Designing a minibinder against ribosome-binding factor A

The surface covered by the binder combined an exposed patch of β-sheet with the long helical stretch near the target's C-terminus, where leucines give way to glutamates and aspartates. The target was ribosome-binding factor A from an unclassified Candidatus Omnitrophota bacterium, and the binder was a three-helix protein of 63 residues. All structures and binding outcomes here were predicted by computer, not measured.

Target sequence: MSRLERVAQQLKREISKILLSEVQDPRIGFLTVTNVKVSPDLRVAKVYYTILGDEKLRESTQEGLESATRYIRRLVAHRMKIKFIPEIRFYFDSELTRRLKVDKILDELRDETMEFDKEEDSSEQ

Starting binder: QSPEEQEVLINLIITAIAQKMRRRKNKPMSRRRALRILRRMAKRAGISEEIIREGEEELKKLV

Predicted structure:
């Protein structure tokens, strides 16, 4: 495994953890990092992602990720304990999103969580 | 669909469940319910049992 591949895999792991646990931006929907590609000079990391959501959520997610990029890069630097962290750029992975039929999964998630929400409403009093 | 694609799908489901659990802090979804939703959705998506089990372990770490 090359150095670029090792860095990309480590970045994928750490960025995924940060997005799940350390970022509380309501613009950012339910996303998964699909791939990370690091430039040969280690200056840029392209982070590809997909989400369970419609076009509006996709747009708001991109805005949220861009506004959080400096914070995410800072956390990555701390967690990986390396001197040089690539600039992080987020890209929506439209090809994989289409191939995986993510919209169908979104509908199923709504159905599953709607049952949970009904149970919570009845017990919130 | 390939094992790689199945891993993307299950990670999407895991992420969505975990984030929904965090948004309901006054009434958190139980761990058992979260795992049930994950398994049901993953099976409907055709994800292999091996990947489902790995996903269940990952979700347990988050809840």
């Amino acid at each position: 495994m090359s150095r670029l591949e090792r860095v990309a895999q480590q970045l994928k792991r750490e960025i995924s953890k940060i997005l799940l646990s350390e970022v509380q931006d309501p613009r950012i929907g339910f996303l998964t990092v699909t791939n990370v590609k690091v430039s040969p000079d280690l200056r840029v990391a392209k982070v590809y992602y997909t989400i369970l959501g419609d076009e509006k959520l996709r747009e708001s997610t991109q805005e949220g990720l861009e506004s959080a990029t400096r914070y995410i890069r800072r956390l990555v630097a701390h967690r990986m304990k390396i001197k040089f962290i690539p600039e992080i750029r987020f890209y929506f992975d439209s090809e994989l999103t289409r191939r995986l039929k993510v919209d169908k999964i979104l509908d199923e998630l709504r159905d599953e969580t709607m049952e949970f929400d009904k149970e919570e409403d009845s017990s919130e009093q | 669909q390939s094992p790689e694609e199945q891993e993307v799908l299950i990670n999407l489901i895991i992420t969505a469940i975990a984030q929904k659990m965090r948004r309901r802090k006054n009434k958190p979804m139980s761990r058992r319910r979260a795992l049930r939703i994950l398994r049901r959705m993953a099976k409907r998506a055709g994800i292999s049992e091996e990947i489902i089990r790995e996903g269940e372990e990952e979700l347990k770490k988050l809840v």

At the start, the binder's first helix lay across target Phe30, Thr32 and Thr50 and reached Leu96, Leu100 and Val102. Its loop and second helix followed the target from Glu108 to Glu120. Each mutant was made from the running best, initially this design, and compared with it.

1. N11H with I37N left the predicted binding about the same. In the binder's first helix, His11 only grazed target Thr32, where Asn11 had rested. In the second, Asn37 lost the contact that Ile37 had made with target Glu112. The binder shifted, bringing its Ala16 against target Leu109 but breaking the salt bridge from its Arg24 to Asp117. The starting design was retained.

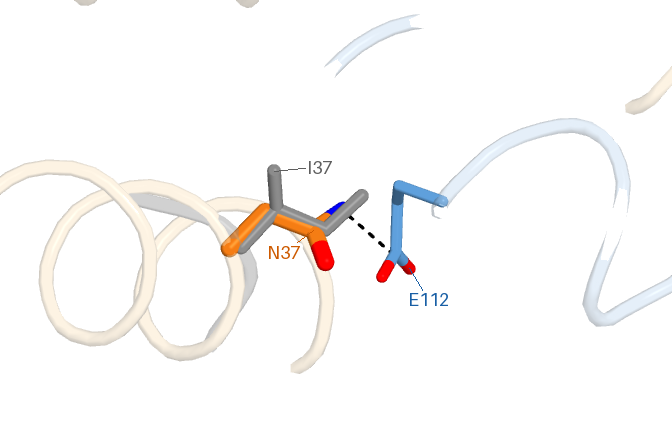
I37N beside target Glu112, with the old side chain gray, the new one orange and target residues blue. Dashes in these pictures mark polar contacts in a single prediction; the discussion ignores those that don't recur across predictions.

2. E4Q and E58M together were computed to be neutral and were not kept. These positions, in the binder's first and third helices, made no lasting contact with the target before or after the edits.

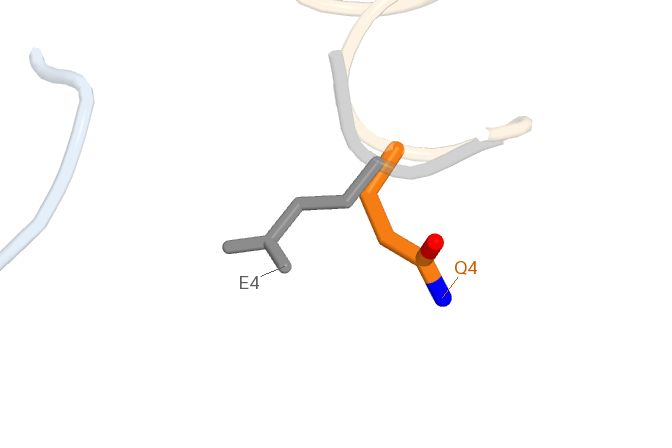
E4Q, with no target residue near enough to be drawn.

3. The mutant carrying E5R and R22W was less likely to bind, by the model. In the first helix, binder Glu5 had paired with target Arg99 and leaned on Leu100, while binder Arg22 had hydrogen-bonded to the backbone of target Leu20. The mutant could not be placed reliably. An arginine facing target Arg99 suggests repulsion, though the tryptophan may also have contributed.

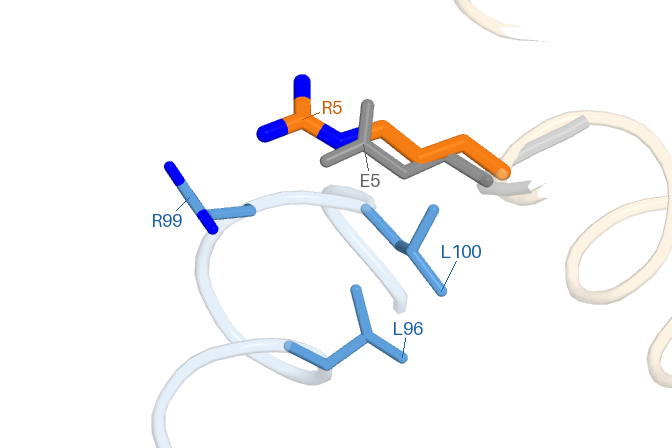
E5R with target Leu96, Arg99 and Leu100.

4. N26G with K43E made no clear difference to the prediction and was set aside. Neither Asn26 in the binder's loop nor Lys43 in its second helix had held a contact with the target. The mutant's placement was uncertain, so this was weak evidence that the positions tolerate change.

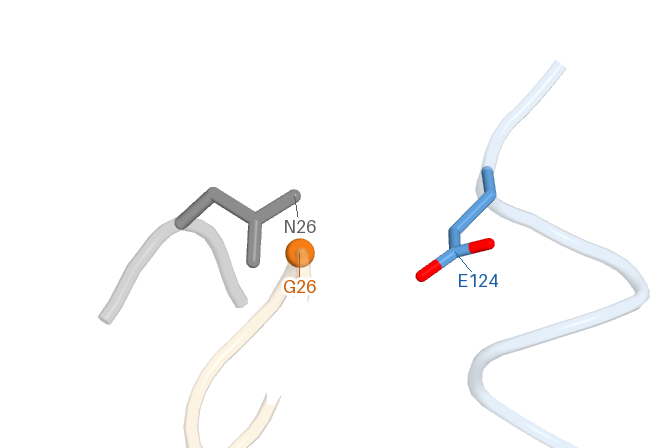
N26G near target Glu124, with the mutant overlaid on the earlier design's pose.

5. T15Q with A45K was computed to be strongly favorable and became the running best. Gln15, in the binder's first helix, kept the threonine's contact with target Phe30. In the second helix, where Ala45 had reached nothing, Lys45 formed a salt bridge to target Glu108. Binder Leu12 also gained target Ile105, while binder Arg24 left Phe116. A lysine suits this acidic stretch, but neither edit was tested alone.

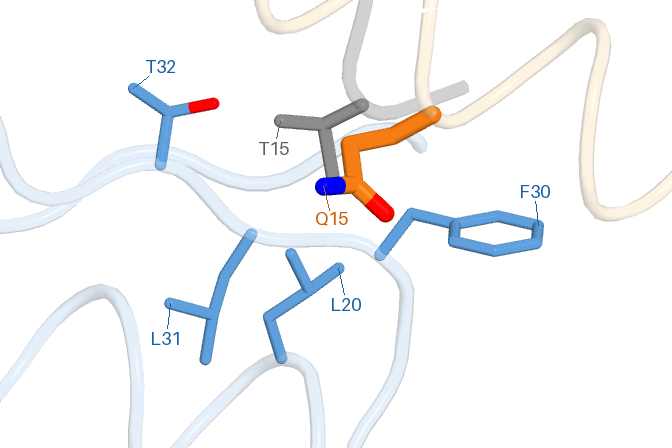
T15Q with target Leu20, Phe30, Leu31 and Thr32.

6. K20E and R33M made the binder more likely to bind, by the model, and both were carried forward. In the first helix, Glu20 stayed against target Leu109 but lost the lysine's contact with Thr113. In the second, Met33 remained on target Phe116 while giving up the arginine's salt bridges to Asp117 and Glu120. Methionine is a good partner for an aromatic ring, but the contacts, mostly losses, did not explain the gain.

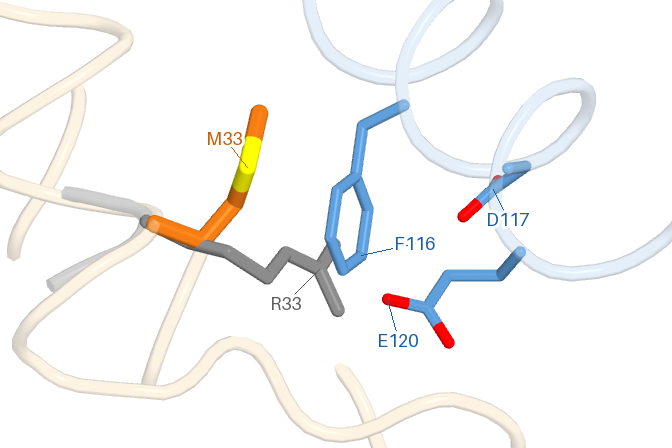
R33M with target Phe116, Asp117 and Glu120.

7. For R24K with K27S, the computed outcome was essentially unchanged, and the running best stood. In the binder's loop, Arg24 had paired with target Asp117 and Lys27 with Asp121. Lys24 merely brushed target Thr113 and Asp117, Ser27 reached nothing, and binder Arg23 came near the like-charged target Arg110. The loop's salt bridges seemed dispensable, perhaps because they were exposed to water.

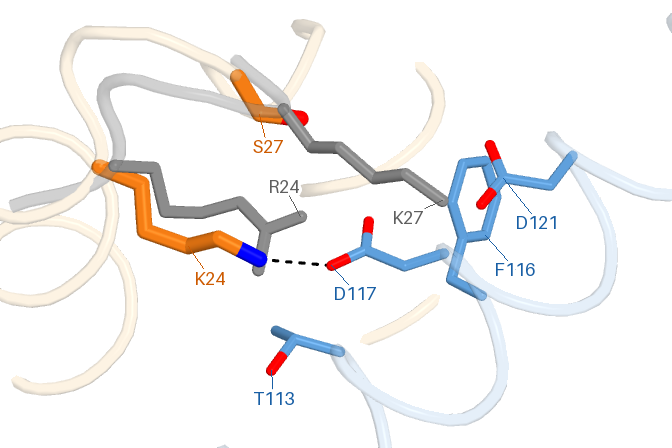
R24K and K27S with target Thr113, Phe116, Asp117 and Asp121.

8. L9K with Q15E was computed to be very unfavorable. In the running best, binder Leu9 lay against target Leu100, and binder Gln15, besides touching Phe30, now showed hydrogen bonds to Thr32 and the backbone of Leu31. No dependable placement emerged for the mutant. Lysine would put a charge beside a leucine, and glutamate cannot donate a hydrogen bond as glutamine does, so either edit could have been responsible.

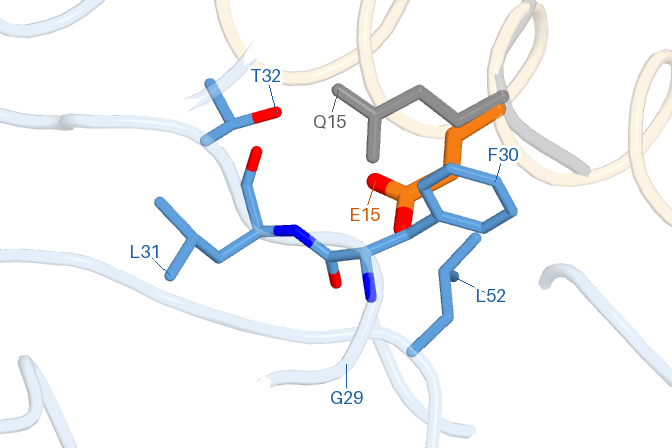
Q15E with target Gly29, Phe30, Leu31, Thr32 and Leu52, the mutant overlaid on the earlier design's pose.

9. M29Q with R44E was about as likely to bind as the running best, by the model, and was not adopted. Binder loop position 29 only skimmed the target with either side chain. In the second helix, Glu44 replaced a salt bridge to target Glu112 with a like-charge approach, and binder Lys27 lost target Asp121. Binder Ile37 gained target Leu109, which may have compensated.

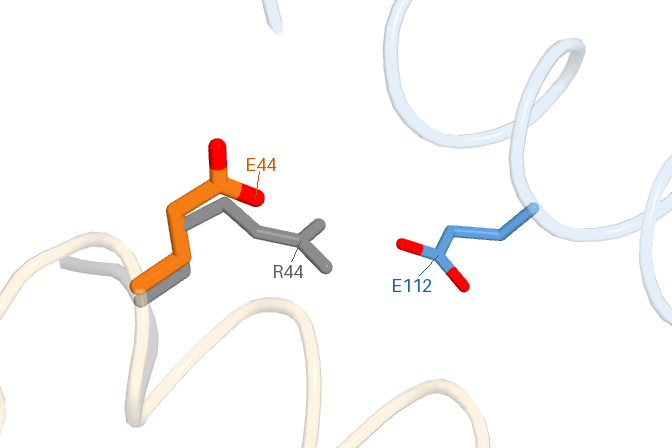
R44E beside target Glu112.

10. With L12K and M33K, the mutant was far less likely to bind, by the model. Binder Leu12 had sat between the target's sheet and helix, among Thr50, Leu52, Val102 and Ile105. The lysine there hydrogen-bonded to target Thr32 and the Phe30 backbone but lost Ile105, and binder Val8 came away from target Leu96 and Leu100. Binder Lys33 still touched target Phe116, so a charge in the largely nonpolar pocket seemed the likelier cause.

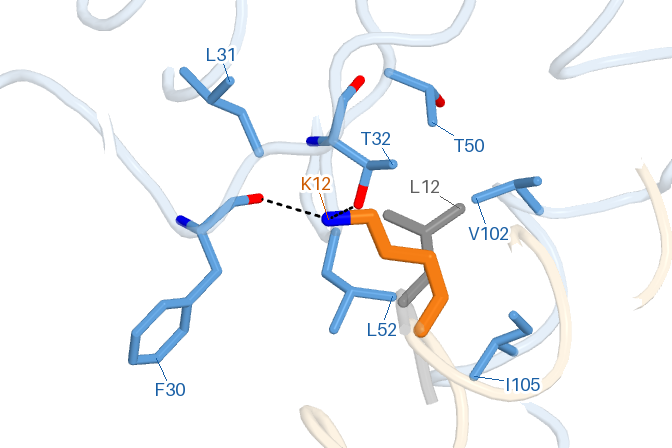
L12K with target Phe30, Leu31, Thr32, Thr50, Leu52, Val102 and Ile105.

11. The combination of V8M, I13Y, R24Y and K45Y was computed to be unfavorable. Binder Met8 kept target Thr32 and Thr34 but lost the valine's contacts with Leu96 and Leu100, while binder Tyr13 pressed more firmly on target Ile105 than the isoleucine had. The tyrosines at binder positions 24 and 45 gave up salt bridges to target Asp117 and Glu108, and binder Gln15 lost its hydrogen bond to Thr32. New salt bridges elsewhere apparently did not make up the difference.

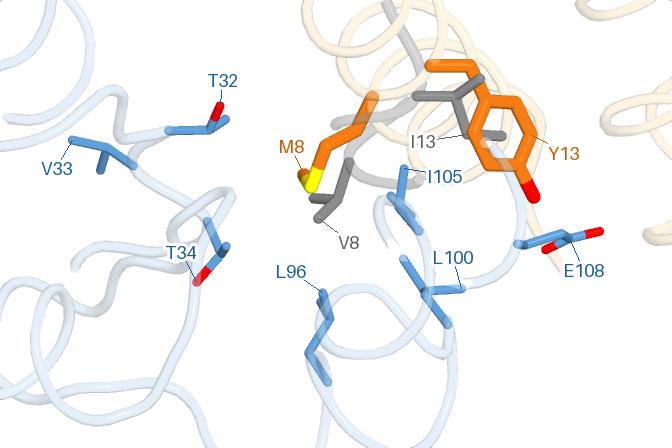
V8M and I13Y with target Thr32, Val33, Thr34, Leu96, Leu100, Ile105 and Glu108.

12. K27G with I37P left the binder less likely to bind, by the model. Binder Gly27 lost target Asp117 and Asp121, and binder Pro37 touched Leu109 in place of Glu112 and Thr113. Serine at 27 and asparagine at 37 had shed contacts without evident cost, so the trouble may have lain in the backbone. Proline disrupts a helix, and glycine loosens a loop.

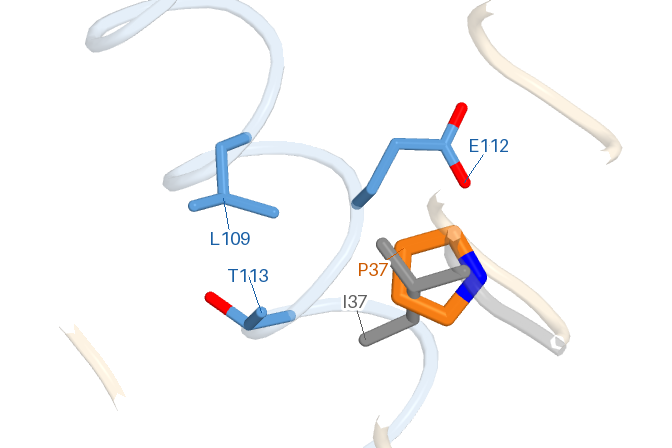
I37P with target Leu109, Glu112 and Thr113.

13. L9F and L12N together were computed to be highly unfavorable. Binder Phe9 met target Ile105 rather than Leu100. Binder Asn12 stayed among target Leu52, Val102 and Ile105 and hydrogen-bonded to Thr50, while binder Gln15 lost its bond to Thr32. As with lysine, a polar group at position 12 probably could not repay the loss of leucine's nonpolar surface, although the phenylalanine may share the blame.

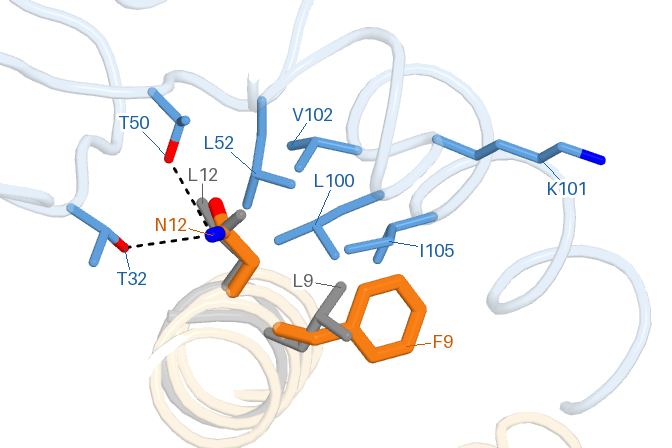
L12N and L9F with target Thr32, Thr50, Leu52, Leu100, Lys101, Val102 and Ile105.

14. E4N, I17V, Q19N and E54Q were jointly computed to be favorable, giving a new running best. Where binder Glu4 had made no lasting contact, Asn4 hydrogen-bonded to target Lys12 and the backbone of Thr34. Binder Val17 drew back from target Leu109, binder Asn19 remained on Phe30, and Gln54 in the third helix stayed clear of the target. The new bonds offered the simplest explanation, though it was not tested separately. The longer glutamine had made no such bonds at position 4.

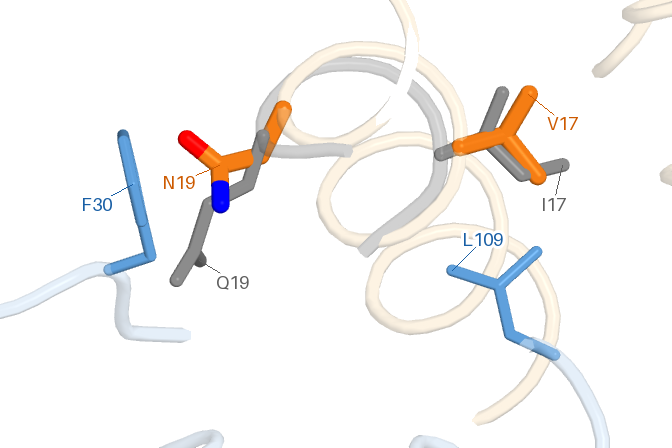
Q19N and I17V with target Phe30 and Leu109.

15. A mutant with L9R, E20Y, R22M and R36K was less likely to bind, by the model. Binder Arg9 still lay against target Leu100, Tyr20 added target Thr113 to Leu109, Met22 lost a faint contact with target Phe30, and Lys36 stayed on target Phe116. Binder Ile37 left target Glu112, while salt bridges formed to Asp117 and Glu119. The contacts gave no clear cause, though a charge at position 9 was again a suspect.

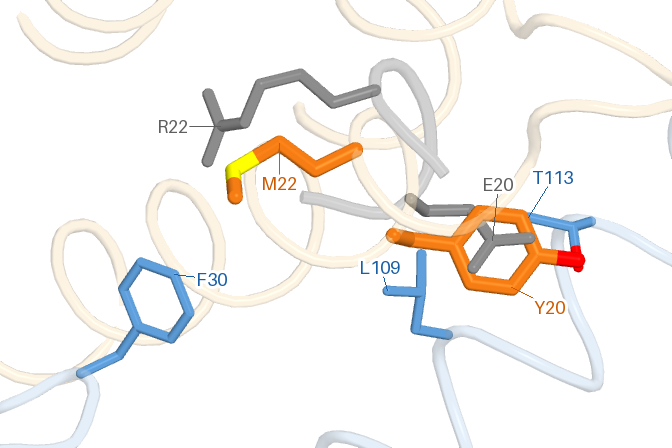
E20Y and R22M with target Phe30, Leu109 and Thr113.

16. The computed effect of E5L, K27H, R40K and R44Y was strongly unfavorable. Binder Leu5 kept target Leu96 and Leu100 but could not pair with Arg99, and binder Asn4 lost its bond to the Thr34 backbone. Binder His27 and Tyr44 lost their predecessors' salt bridges to target Asp121 and Glu112, whereas Lys40 preserved its own to Glu112. Losses at 27 and 44 had been tolerated earlier, which pointed tentatively to Glu5.

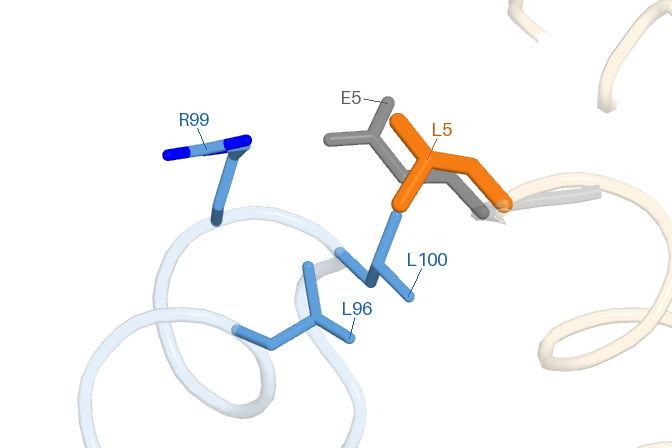
E5L with target Leu96, Arg99 and Leu100.

17. V8K with A16L made binding much less likely, by the model. Binder Val8 had nestled against target Thr34, Leu96 and Leu100, and binder Ala16 had lightly touched target Leu52, Ile105, Leu106 and Leu109. The mutant's position on the target was uncertain. Lysine probably suited the first site poorly, and leucine may have crowded the second.

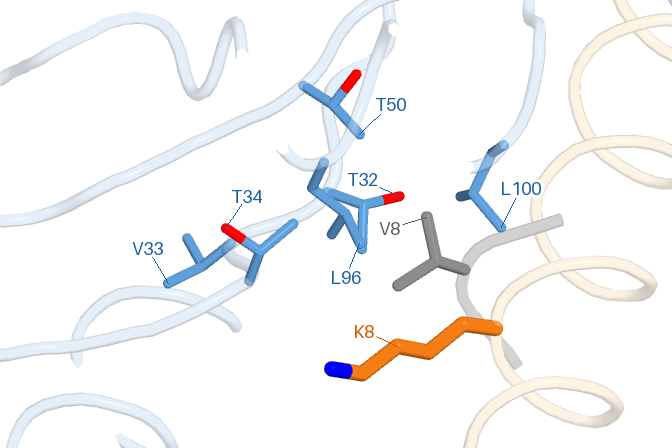
V8K with target Thr32, Val33, Thr34, Thr50, Leu96 and Leu100.

18. E5D with V8F was computed to be very unfavorable. The shorter binder Asp5 lost target Arg99, Leu96 and Leu100 and only grazed Lys101. Binder Phe8 kept target Thr34 but met Arg98 and Lys101 instead of the leucines. The binder moved, losing the hydrogen bonds from its Asn4 and the contact of its Leu9 with target Leu100. Too little reach at position 5, too much bulk at 8, or both probably unseated this end of the helix.

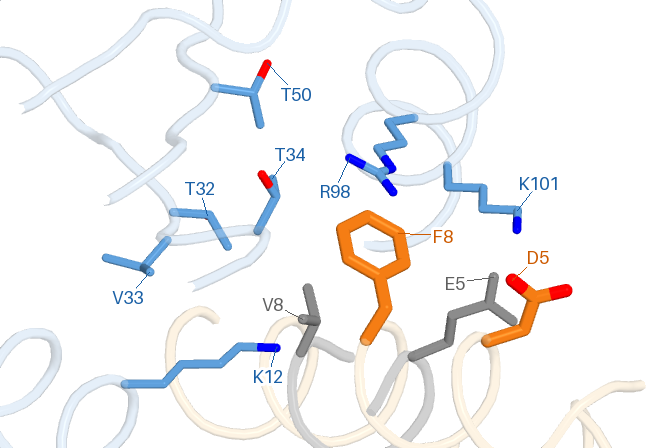
V8F and E5D with target Lys12, Thr32, Val33, Thr34, Thr50, Arg98 and Lys101.

The best design overall was mutant 14, which carried E4N, T15Q, I17V, Q19N, K20E, R33M, A45K and E54Q. By the model, it was far more likely to bind than the starting design, and its interface was predicted with confidence.

Final binder: QSPNEQEVLINLIIQAVANEMRRRKNKPMSRRMALRILRRMAKRKGISEEIIRQGEEELKKLV

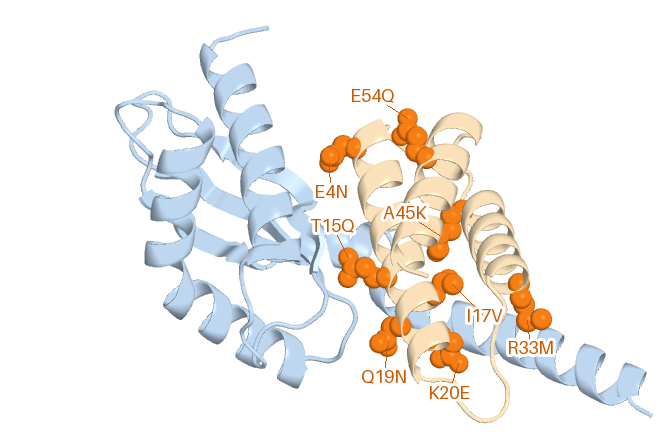
The final complex, with the target pale blue, the binder pale orange and side chains that differ from the start as orange spheres.

Allowing that edits always came in groups, the predictions favored a closely fitted nonpolar face on the binder's first helix: Val8 and Leu9 against target Leu100, Leu12 among target Thr50, Leu52, Val102 and Ile105, and probably a small residue at 16. Around it they favored polar side chains of the right length, with binder Glu5 reaching target Arg99, Asn4 bonding to target Lys12 and Thr34, and Gln15 to target Leu31 and Thr32. On the second helix, the favored design set Met33 against target Phe116, Met41 against Leu109, and Arg40 and Lys45 opposite Glu112 and Glu108. Salt bridges from binder positions 24, 27 and 44 appeared to matter less. The predictions argued against charged or polar residues at binder positions 8, 9 and 12, larger side chains at 8 and 9, replacing Glu5, and proline within the second helix.